The surface this nanobody covers is a helical face of a DUF1798 family protein from Bacillaceae, where a patch of nonpolar side chains lies among acidic and basic ones.

Target sequence: MYTELLANTKMLKDLCDQSLKRLEDIKESELNEVDFYKEVKPFVDDTMAIADKWRELAIFWINKEFPKNLHPNQIDATHENIQHISIQSFYQDTKVKRFKNMYESIQYVLDNILVKVTTPN

Starting nanobody: EVQLVESGGGLVQPGGSLTLSCAASGSISSIFLMAWYRQAPGKKRELVAGITRSRSTVYMDSVKGRFTISRDNAKNSVYLQMNSLRAEDTAVYYCAAELKGGTEGDYWGQGTLVTVSS

Computed backbone of the complex, before any changes:
Amino acid sequence: MYTELLANTKMLKDLCDQSLKRLEDIKESELNEVDFYKEVKPFVDDTMAIADKWRELAIFWINKEFPKNLHPNQIDATHENIQHISIQSFYQDTKVKRFKNMYESIQYVLDNILVKVTTPN
Amino acid sequence: EVQLVESGGGLVQPGGSLTLSCAASGSISSIFLMAWYRQAPGKKRELVAGITRSRSTVYMDSVKGRFTISRDNAKNSVYLQMNSLRAEDTAVYYCAAELKGGTEGDYWGQGTLVTVSS
Repeated sequence: MYTELLANTKMLKDLCDQSLKRLEDIKESELNEVDFYKEVKPFVDDTMAIADKWRELAIFWINKEFPKNLHPNQIDATHENIQHISIQSFYQDTKVKRFKNMYESIQYVLDNILVKVTTPN
Repeated sequence: EVQLVESGGGLVQPGGSLTLSCAASGSISSIFLMAWYRQAPGKKRELVAGITRSRSTVYMDSVKGRFTISRDNAKNSVYLQMNSLRAEDTAVYYCAAELKGGTEGDYWGQGTLVTVSS
């Protein structure tokens, strides 16, 4: 019954993959000039609109189903980290190791949701 | 206050192609995501592909490389090009729009049937 939670979770996974790919591409380019209003803001705003809805859906699911080892403060932290990597993915001076750690933390929580929603206890 | 009208469904043979269209009208300025979902008989409705206002795209794994979502912001329309169709792609396909603003429900079209059969 949690169709929208699953869909928004999958969308966020893909958008975070796009962010990682963008940063990797930027790190290999000679020039990195980014237009904040044409490139960064539209992507981040769209991503965070999805993340806002995902956060509401995920917290509702947690409070209803009480999944093991998954708490609302992990949802809030993931929401914040999605914003961070969405912005940072556009800039050449971003520290790749720290970015990848945030990326992996996000994906861990999103994957946990996918598994637990499809195999409830 | 958003109305979505799908078209382009039909019967095709495996390996064939179809293009689905979805036109949006009404209070469309708050739409941040347009998406295609599908529902096969006896299965749950699932996301197929989505496209944001800024044209970032997402796809389910089983359709990557075969399906392409695109968007014409001037016509307020979204398209799903489906190539290399398989029997498992048979479903009713729904257009959906997600609005910024939290608790408003998503808007859905009535659906268009795609049947892939020899």

Residues are numbered sequentially along each chain, not by an antibody scheme. The structures and binding effects described here, however plausible, are computed predictions rather than measurements.

At the start, the binder's CDR1 places F32 against target A49 and I50, and L33 against target M11. Framework residues Y37 and L47 cover target A7. CDR2 runs from target P42 and D46 to M11 and D14, while CDR3 lies near target E4 and K53. Each variant is compared with the parent sequence, meaning the best design so far, and every mutation is in the binder.

## Variant 1: G101N

Basically, G101N leaves predicted binding as it was. Neither glycine nor asparagine keeps a lasting contact with the target from this CDR3 position, so the added amide seems to have no partner. The parent sequence keeps G101.

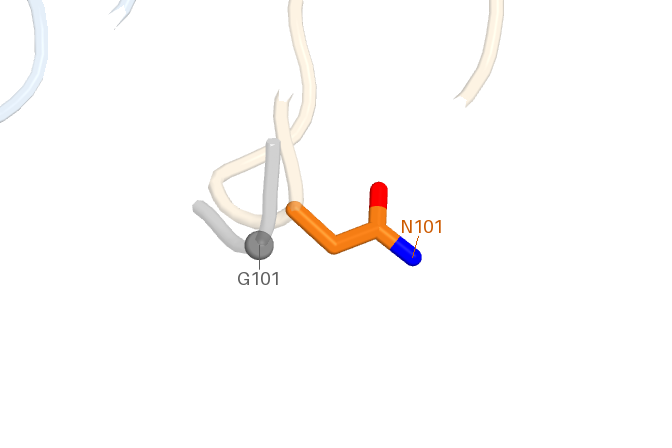
G101N, with the old residue in gray and the new in orange; target residues, blue in close-ups, are too distant to be drawn here. Dashes in these pictures mark polar contacts in a single prediction; the description keeps to bonds found in a majority of the models.

## Variant 2: E98L

After E98L, predicted binding of the target deteriorates. E98 in CDR3 only grazes target N8 and K53, yet with leucine the binder cannot be placed reliably. A carboxylate probably suits these polar neighbors better than a hydrocarbon does, and E98 stays.

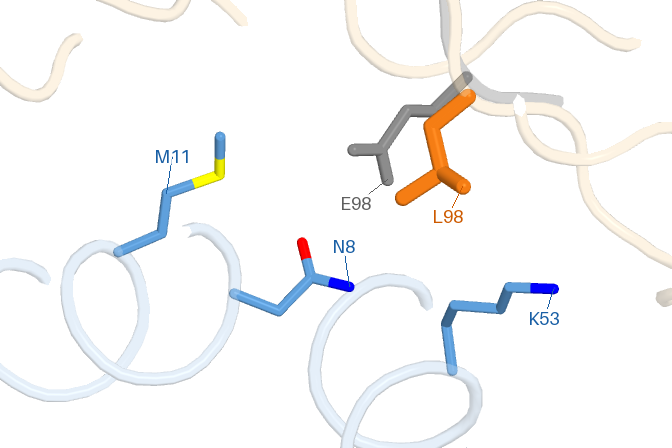
E98L with target N8, M11 and K53.

## Variant 3: S54M

Taken on its own, S54M appears to disfavor binding in the prediction. S54 in CDR2 rests against target P42 and hydrogen-bonds to target D46 through both backbone and side chain. The variant has no dependable bound arrangement, perhaps because methionine gives up the hydroxyl and offers the nearby acid nothing in return. It is set aside.

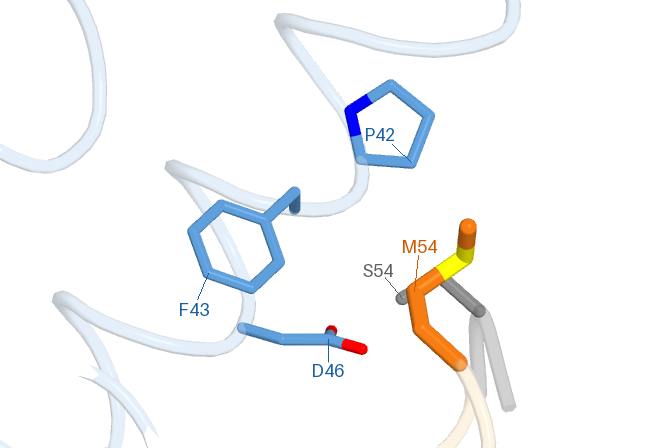
S54M with target P42, F43 and D46.

## Variant 4: L33Y

The modelled interaction of the L33Y variant loses a great deal of strength against the parent sequence. Binder L33 makes a nonpolar contact with target M11, whereas tyrosine yields no convincing complex. Its long, rigid ring may not fit the space that leucine occupies. L33 is retained.

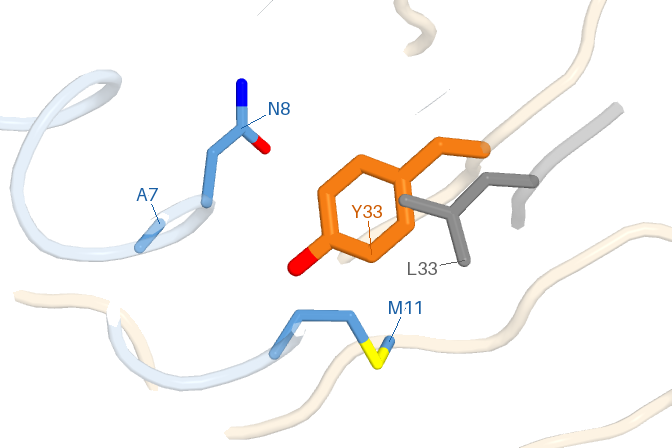
L33Y with target A7, N8 and M11.

## Variant 5: D106E

Predicted affinity for D106E is essentially unaltered. D106 in CDR3 forms a salt bridge with target K53 while sitting near the like charge of target E4. Glutamate loses the bridge and leans against that same E4, suggesting that this particular bridge is dispensable. The mutation is not kept.

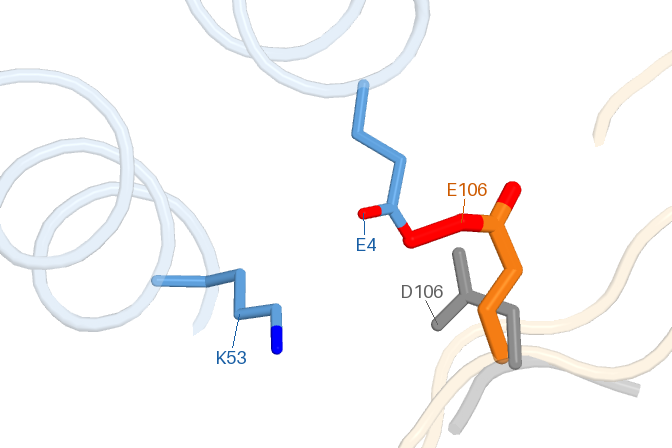
D106E with target E4 and K53.

## Variant 6: T52L

For T52L, computed affinity shows an improvement over the parent sequence. Threonine at this CDR2 position touches only target D46; leucine keeps that contact and also reaches target L15 and I50. Covering these nonpolar side chains is a likely source of the gain, although binder K64 also acquires salt bridges with target D14 and D17. T52L enters the parent sequence.

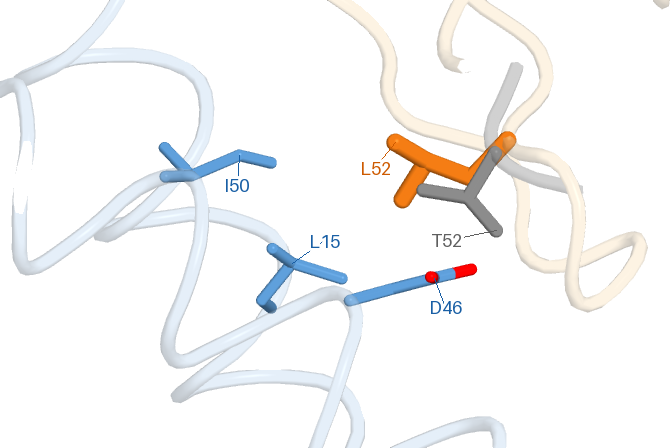
T52L with target L15, D46 and I50.

## Variant 7: V58T

What V58T does is sharply reduce predicted binding. V58 in CDR2 nestles against target M11, D14 and L15, and with threonine no reliable placement emerges. The two side chains have nearly the same shape, so the likely cost is putting a hydroxyl where a methyl meets a largely nonpolar surface. V58 stays.

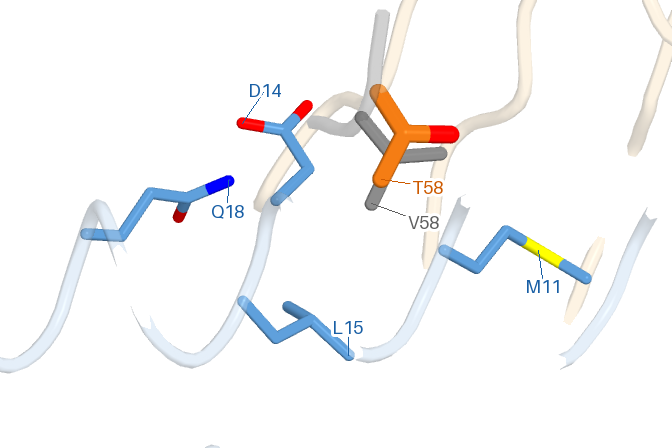
V58T with target M11, D14, L15 and Q18.

## Variant 8: G101N

With G101N, now on the parent sequence carrying L52, predicted binding remains comparable. Once again neither residue holds a contact with the target, and glycine is retained.

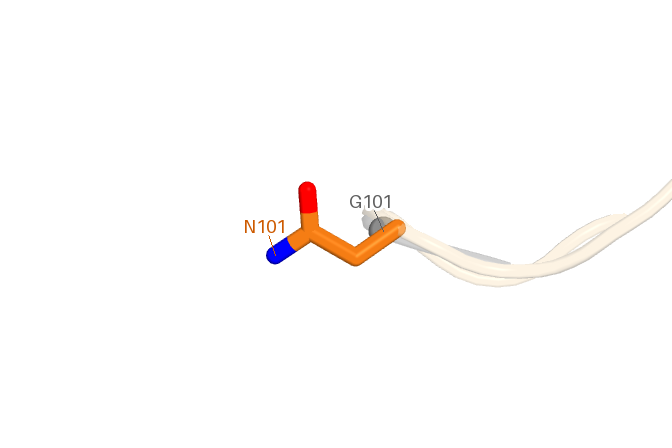
G101N, with no target residue near enough to be drawn.

## Variant 9: E104Y

By itself, E104Y is predicted to be binding-neutral. E104 in CDR3 touches target E4 and hydrogen-bonds to its backbone. Tyrosine lies against target T3 and E4 and bonds to the latter through its own backbone. This looks like an even trade, and the parent sequence is unchanged.

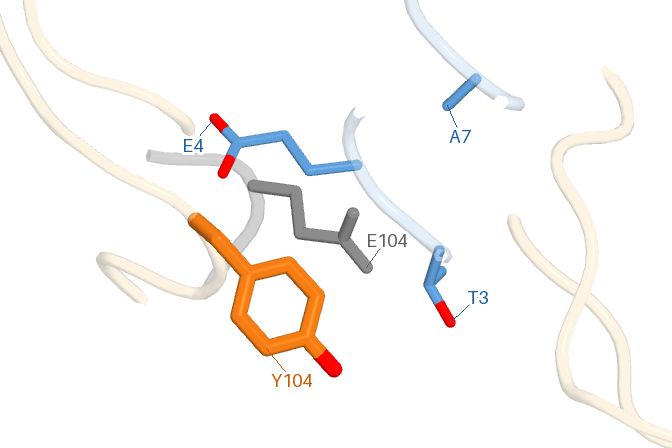
E104Y with target T3, E4 and A7.

## Variant 10: S54R

The modelled interaction of the S54R variant gains strength over the parent sequence. Arginine gives up serine's side-chain hydrogen bond to target D46, but keeps the backbone bond and the packing against target P42 and D46. Meanwhile, the backbones of binder R55 and S56, along with the S56 hydroxyl, gain hydrogen bonds to target D46.

The loop thus appears to cradle the carboxylate more fully. A positive charge may also suit this acidic region, which would explain why arginine fares better than the long but neutral methionine. S54R is carried forward with T52L.

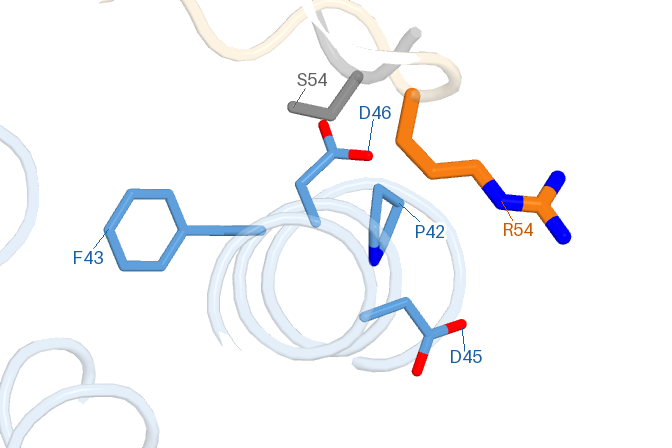
S54R with target P42, F43, D45 and D46.

## Variant 11: S56I

Predicted affinity for S56I is severely compromised. Isoleucine touches target F43 and D46, but serine's hydrogen bonds to that aspartate disappear, as do those from the backbones of binder R54 and R55. A branched nonpolar side chain seems to disturb the neighboring loop, and the extra packing does not compensate. S56 stays.

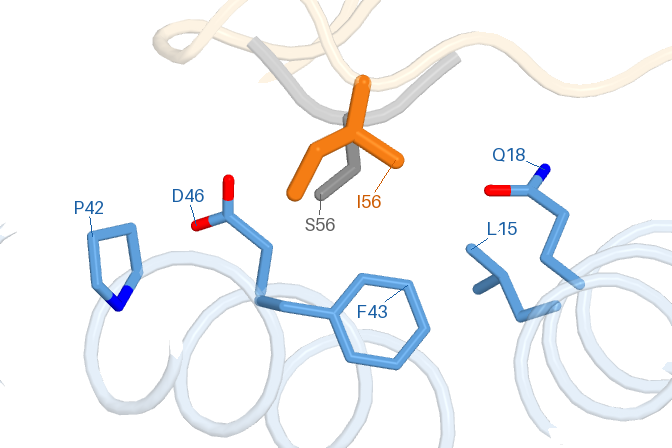
S56I with target L15, Q18, P42, F43 and D46.

## Variant 12: Y59N

For Y59N, computed affinity shows no real departure from the parent sequence. Either residue hydrogen-bonds to target D14 through its backbone, which probably explains why the side chain matters little. Binder M60 gains a contact with target M11 to no clear benefit, and Y59 is retained.

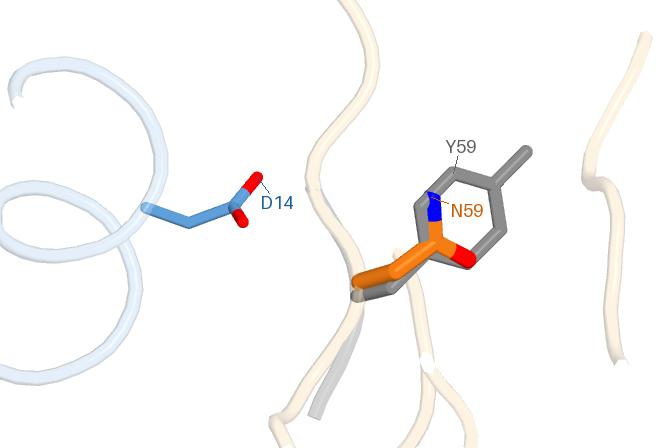
Y59N with target D14.

## Variant 13: L52R

In short, L52R greatly reduces predicted binding. Binder L52 lies against target D46 and I50, while the arginine variant finds no trustworthy bound position. Although an acid is nearby, this site apparently needs compact nonpolar packing that a long, charged side chain cannot supply. L52 stays.

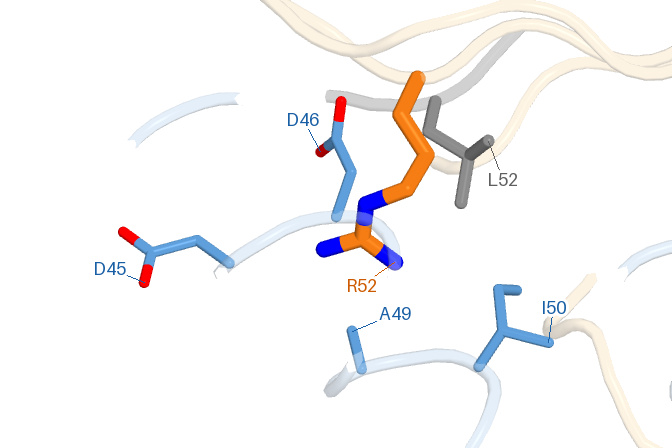
L52R laid onto the earlier design's pose, with target D45, D46, A49 and I50.

## Variant 14: S56W

After S56W, predicted binding deteriorates steeply. Tryptophan contacts target P42, F43 and D46 and still makes a side-chain hydrogen bond to the aspartate, but the backbone bond is lost. Binder R54 also loses its hold on target P42 and D46.

New salt bridges, from binder E46 to target K10 and binder R53 to target D46, do not make up the difference. As with isoleucine, added bulk seems to disrupt the loop's fit, and the variant is dropped.

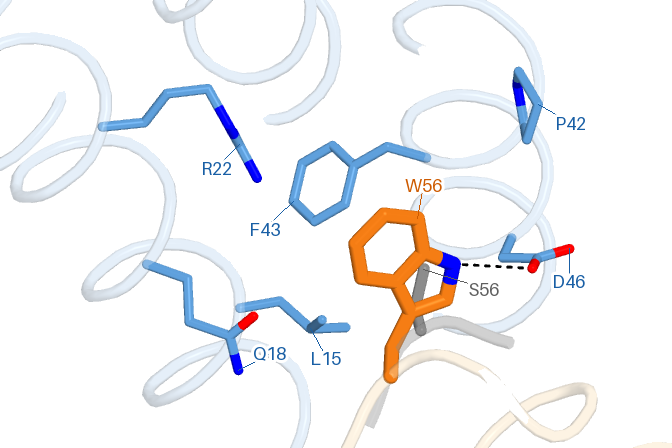
S56W with target L15, Q18, R22, P42, F43 and D46.

## Variant 15: G102S

Taken on its own, G102S is predicted to favor binding. G102 in CDR3 makes a backbone hydrogen bond to target K53; serine instead bonds through its side chain to target E56, and binder F32 gains contact with target K53. The hydroxyl's pairing with a carboxylate and the added aromatic packing may both contribute. G102S joins T52L and S54R in the parent sequence.

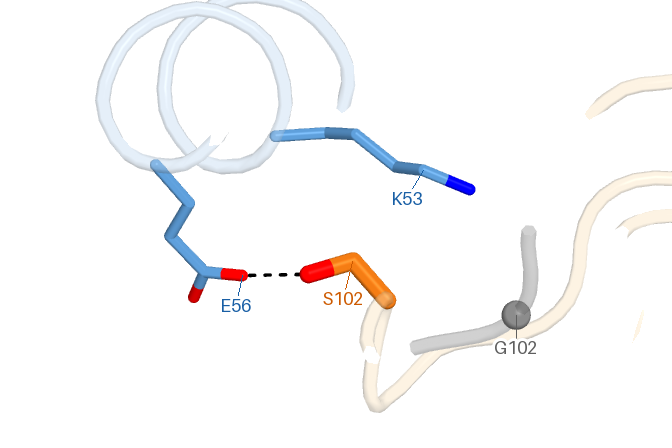
G102S with target K53 and E56.

## Variant 16: V58T

The modelled interaction of the V58T variant loses much of its strength against the updated parent sequence. Threonine keeps contact with target M11 and hydrogen-bonds to target D14, but no longer reaches target L15.

The whole binder shifts. Its F32 gains target D46 and its L52 gains target M11 and L15, while its F32, L33 and Y37 lose target K53, M11 and A7, respectively. The new hydrogen bond seems a poor exchange for the original packing, so V58 stays.

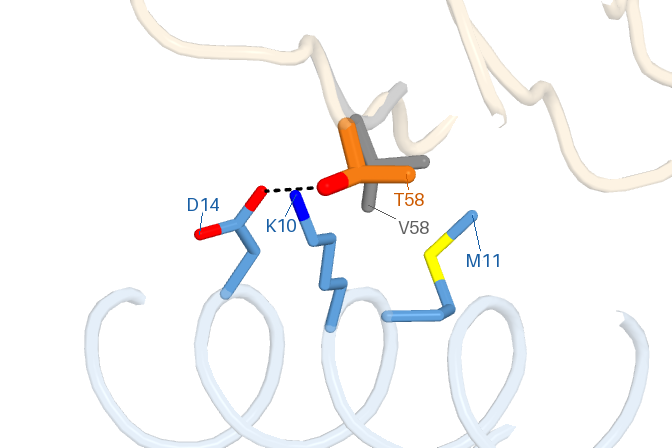
V58T with the old binder laid onto the new pose, beside target K10, M11 and D14.

## Variant 17: R54S

Expected affinity for the reversion R54S is heavily compromised. In the current parent sequence, R54 forms a salt bridge with target D45, despite lying near the like charge of target K41. Serine regains its side-chain hydrogen bond to target D46 but forfeits that bridge.

The backbones of binder R55 and S56 also release target D46. Binder F32 trades target K53 for D46, and binder E98 settles against that lysine. These changes suggest that arginine supports the loop's arrangement as well as supplying charge, and it is kept.

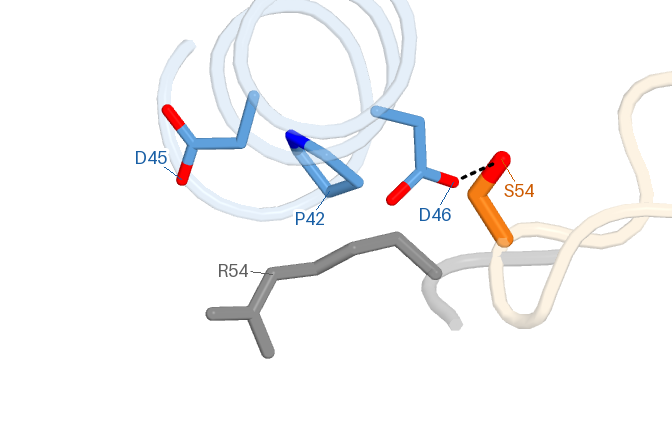
R54S with target P42, D45 and D46.

## Variant 18: L52D

For L52D, computed affinity shows a large decline from the parent sequence. Leucine's packing against target D46 and I50 gives way to a complex that cannot be modelled with confidence. Aspartate would probably repel the former and cover the latter poorly. With charges of both signs faring badly here, L52 stays.

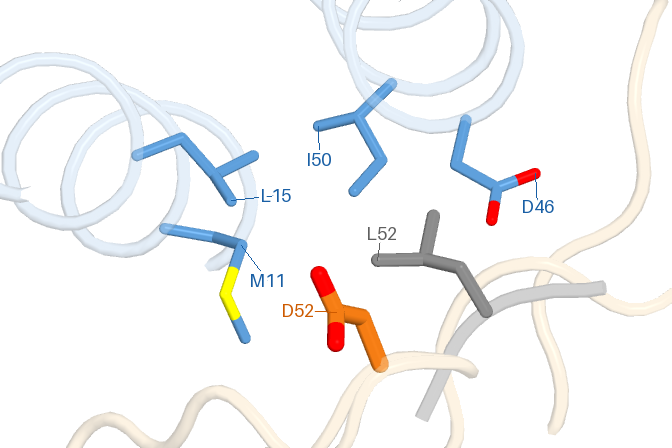
L52D with target M11, L15, D46 and I50.

## The resulting design

The best design overall is variant 15, carrying T52L, S54R and G102S. Its predicted binding is far better than that of the starting nanobody, and its interface is modelled with confidence.

Final sequence: EVQLVESGGGLVQPGGSLTLSCAASGSISSIFLMAWYRQAPGKKRELVAGILRRRSTVYMDSVKGRFTISRDNAKNSVYLQMNSLRAEDTAVYYCAAELKGSTEGDYWGQGTLVTVSS

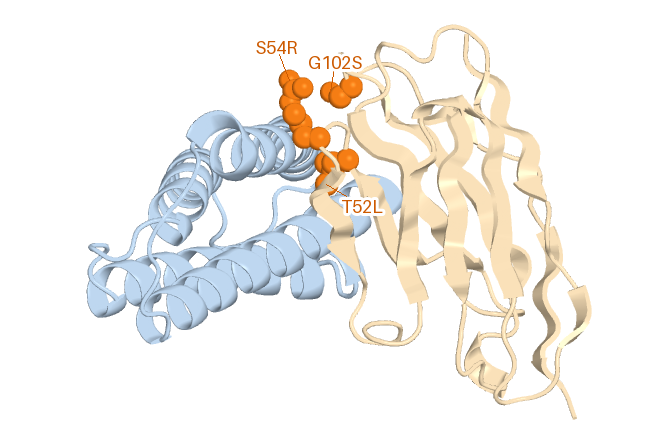
The whole final complex, with the target in pale blue, the binder in pale orange and the side chains that differ from the start as orange spheres.

## What this target wants from a binder

The predictions favor aliphatic side chains of moderate size over target M11, L15 and I50, supplied by binder L33, L52 and V58. Binder F32, Y37 and L47 extend this packing, although no variant tests them.

Around target D46, they favor a CDR2 loop that offers backbone hydrogen bonds from positions 54 to 56. Arginine suits binder position 54, within reach of target D45, and the small, polar serine suits position 56. In CDR3, they favor serine at 102 to meet target E56, and glutamate at 98, which in the final design forms a salt bridge with target K53. The mutations tried at binder positions 59, 101, 104 and 106 make little difference.

The predictions argue against a charge at binder position 52, tyrosine at 33, threonine at 58, leucine at 98, and methionine or a return to serine at 54. They also disfavor bulk at 56, where new packing comes at the expense of the loop's hydrogen bonds to target D46.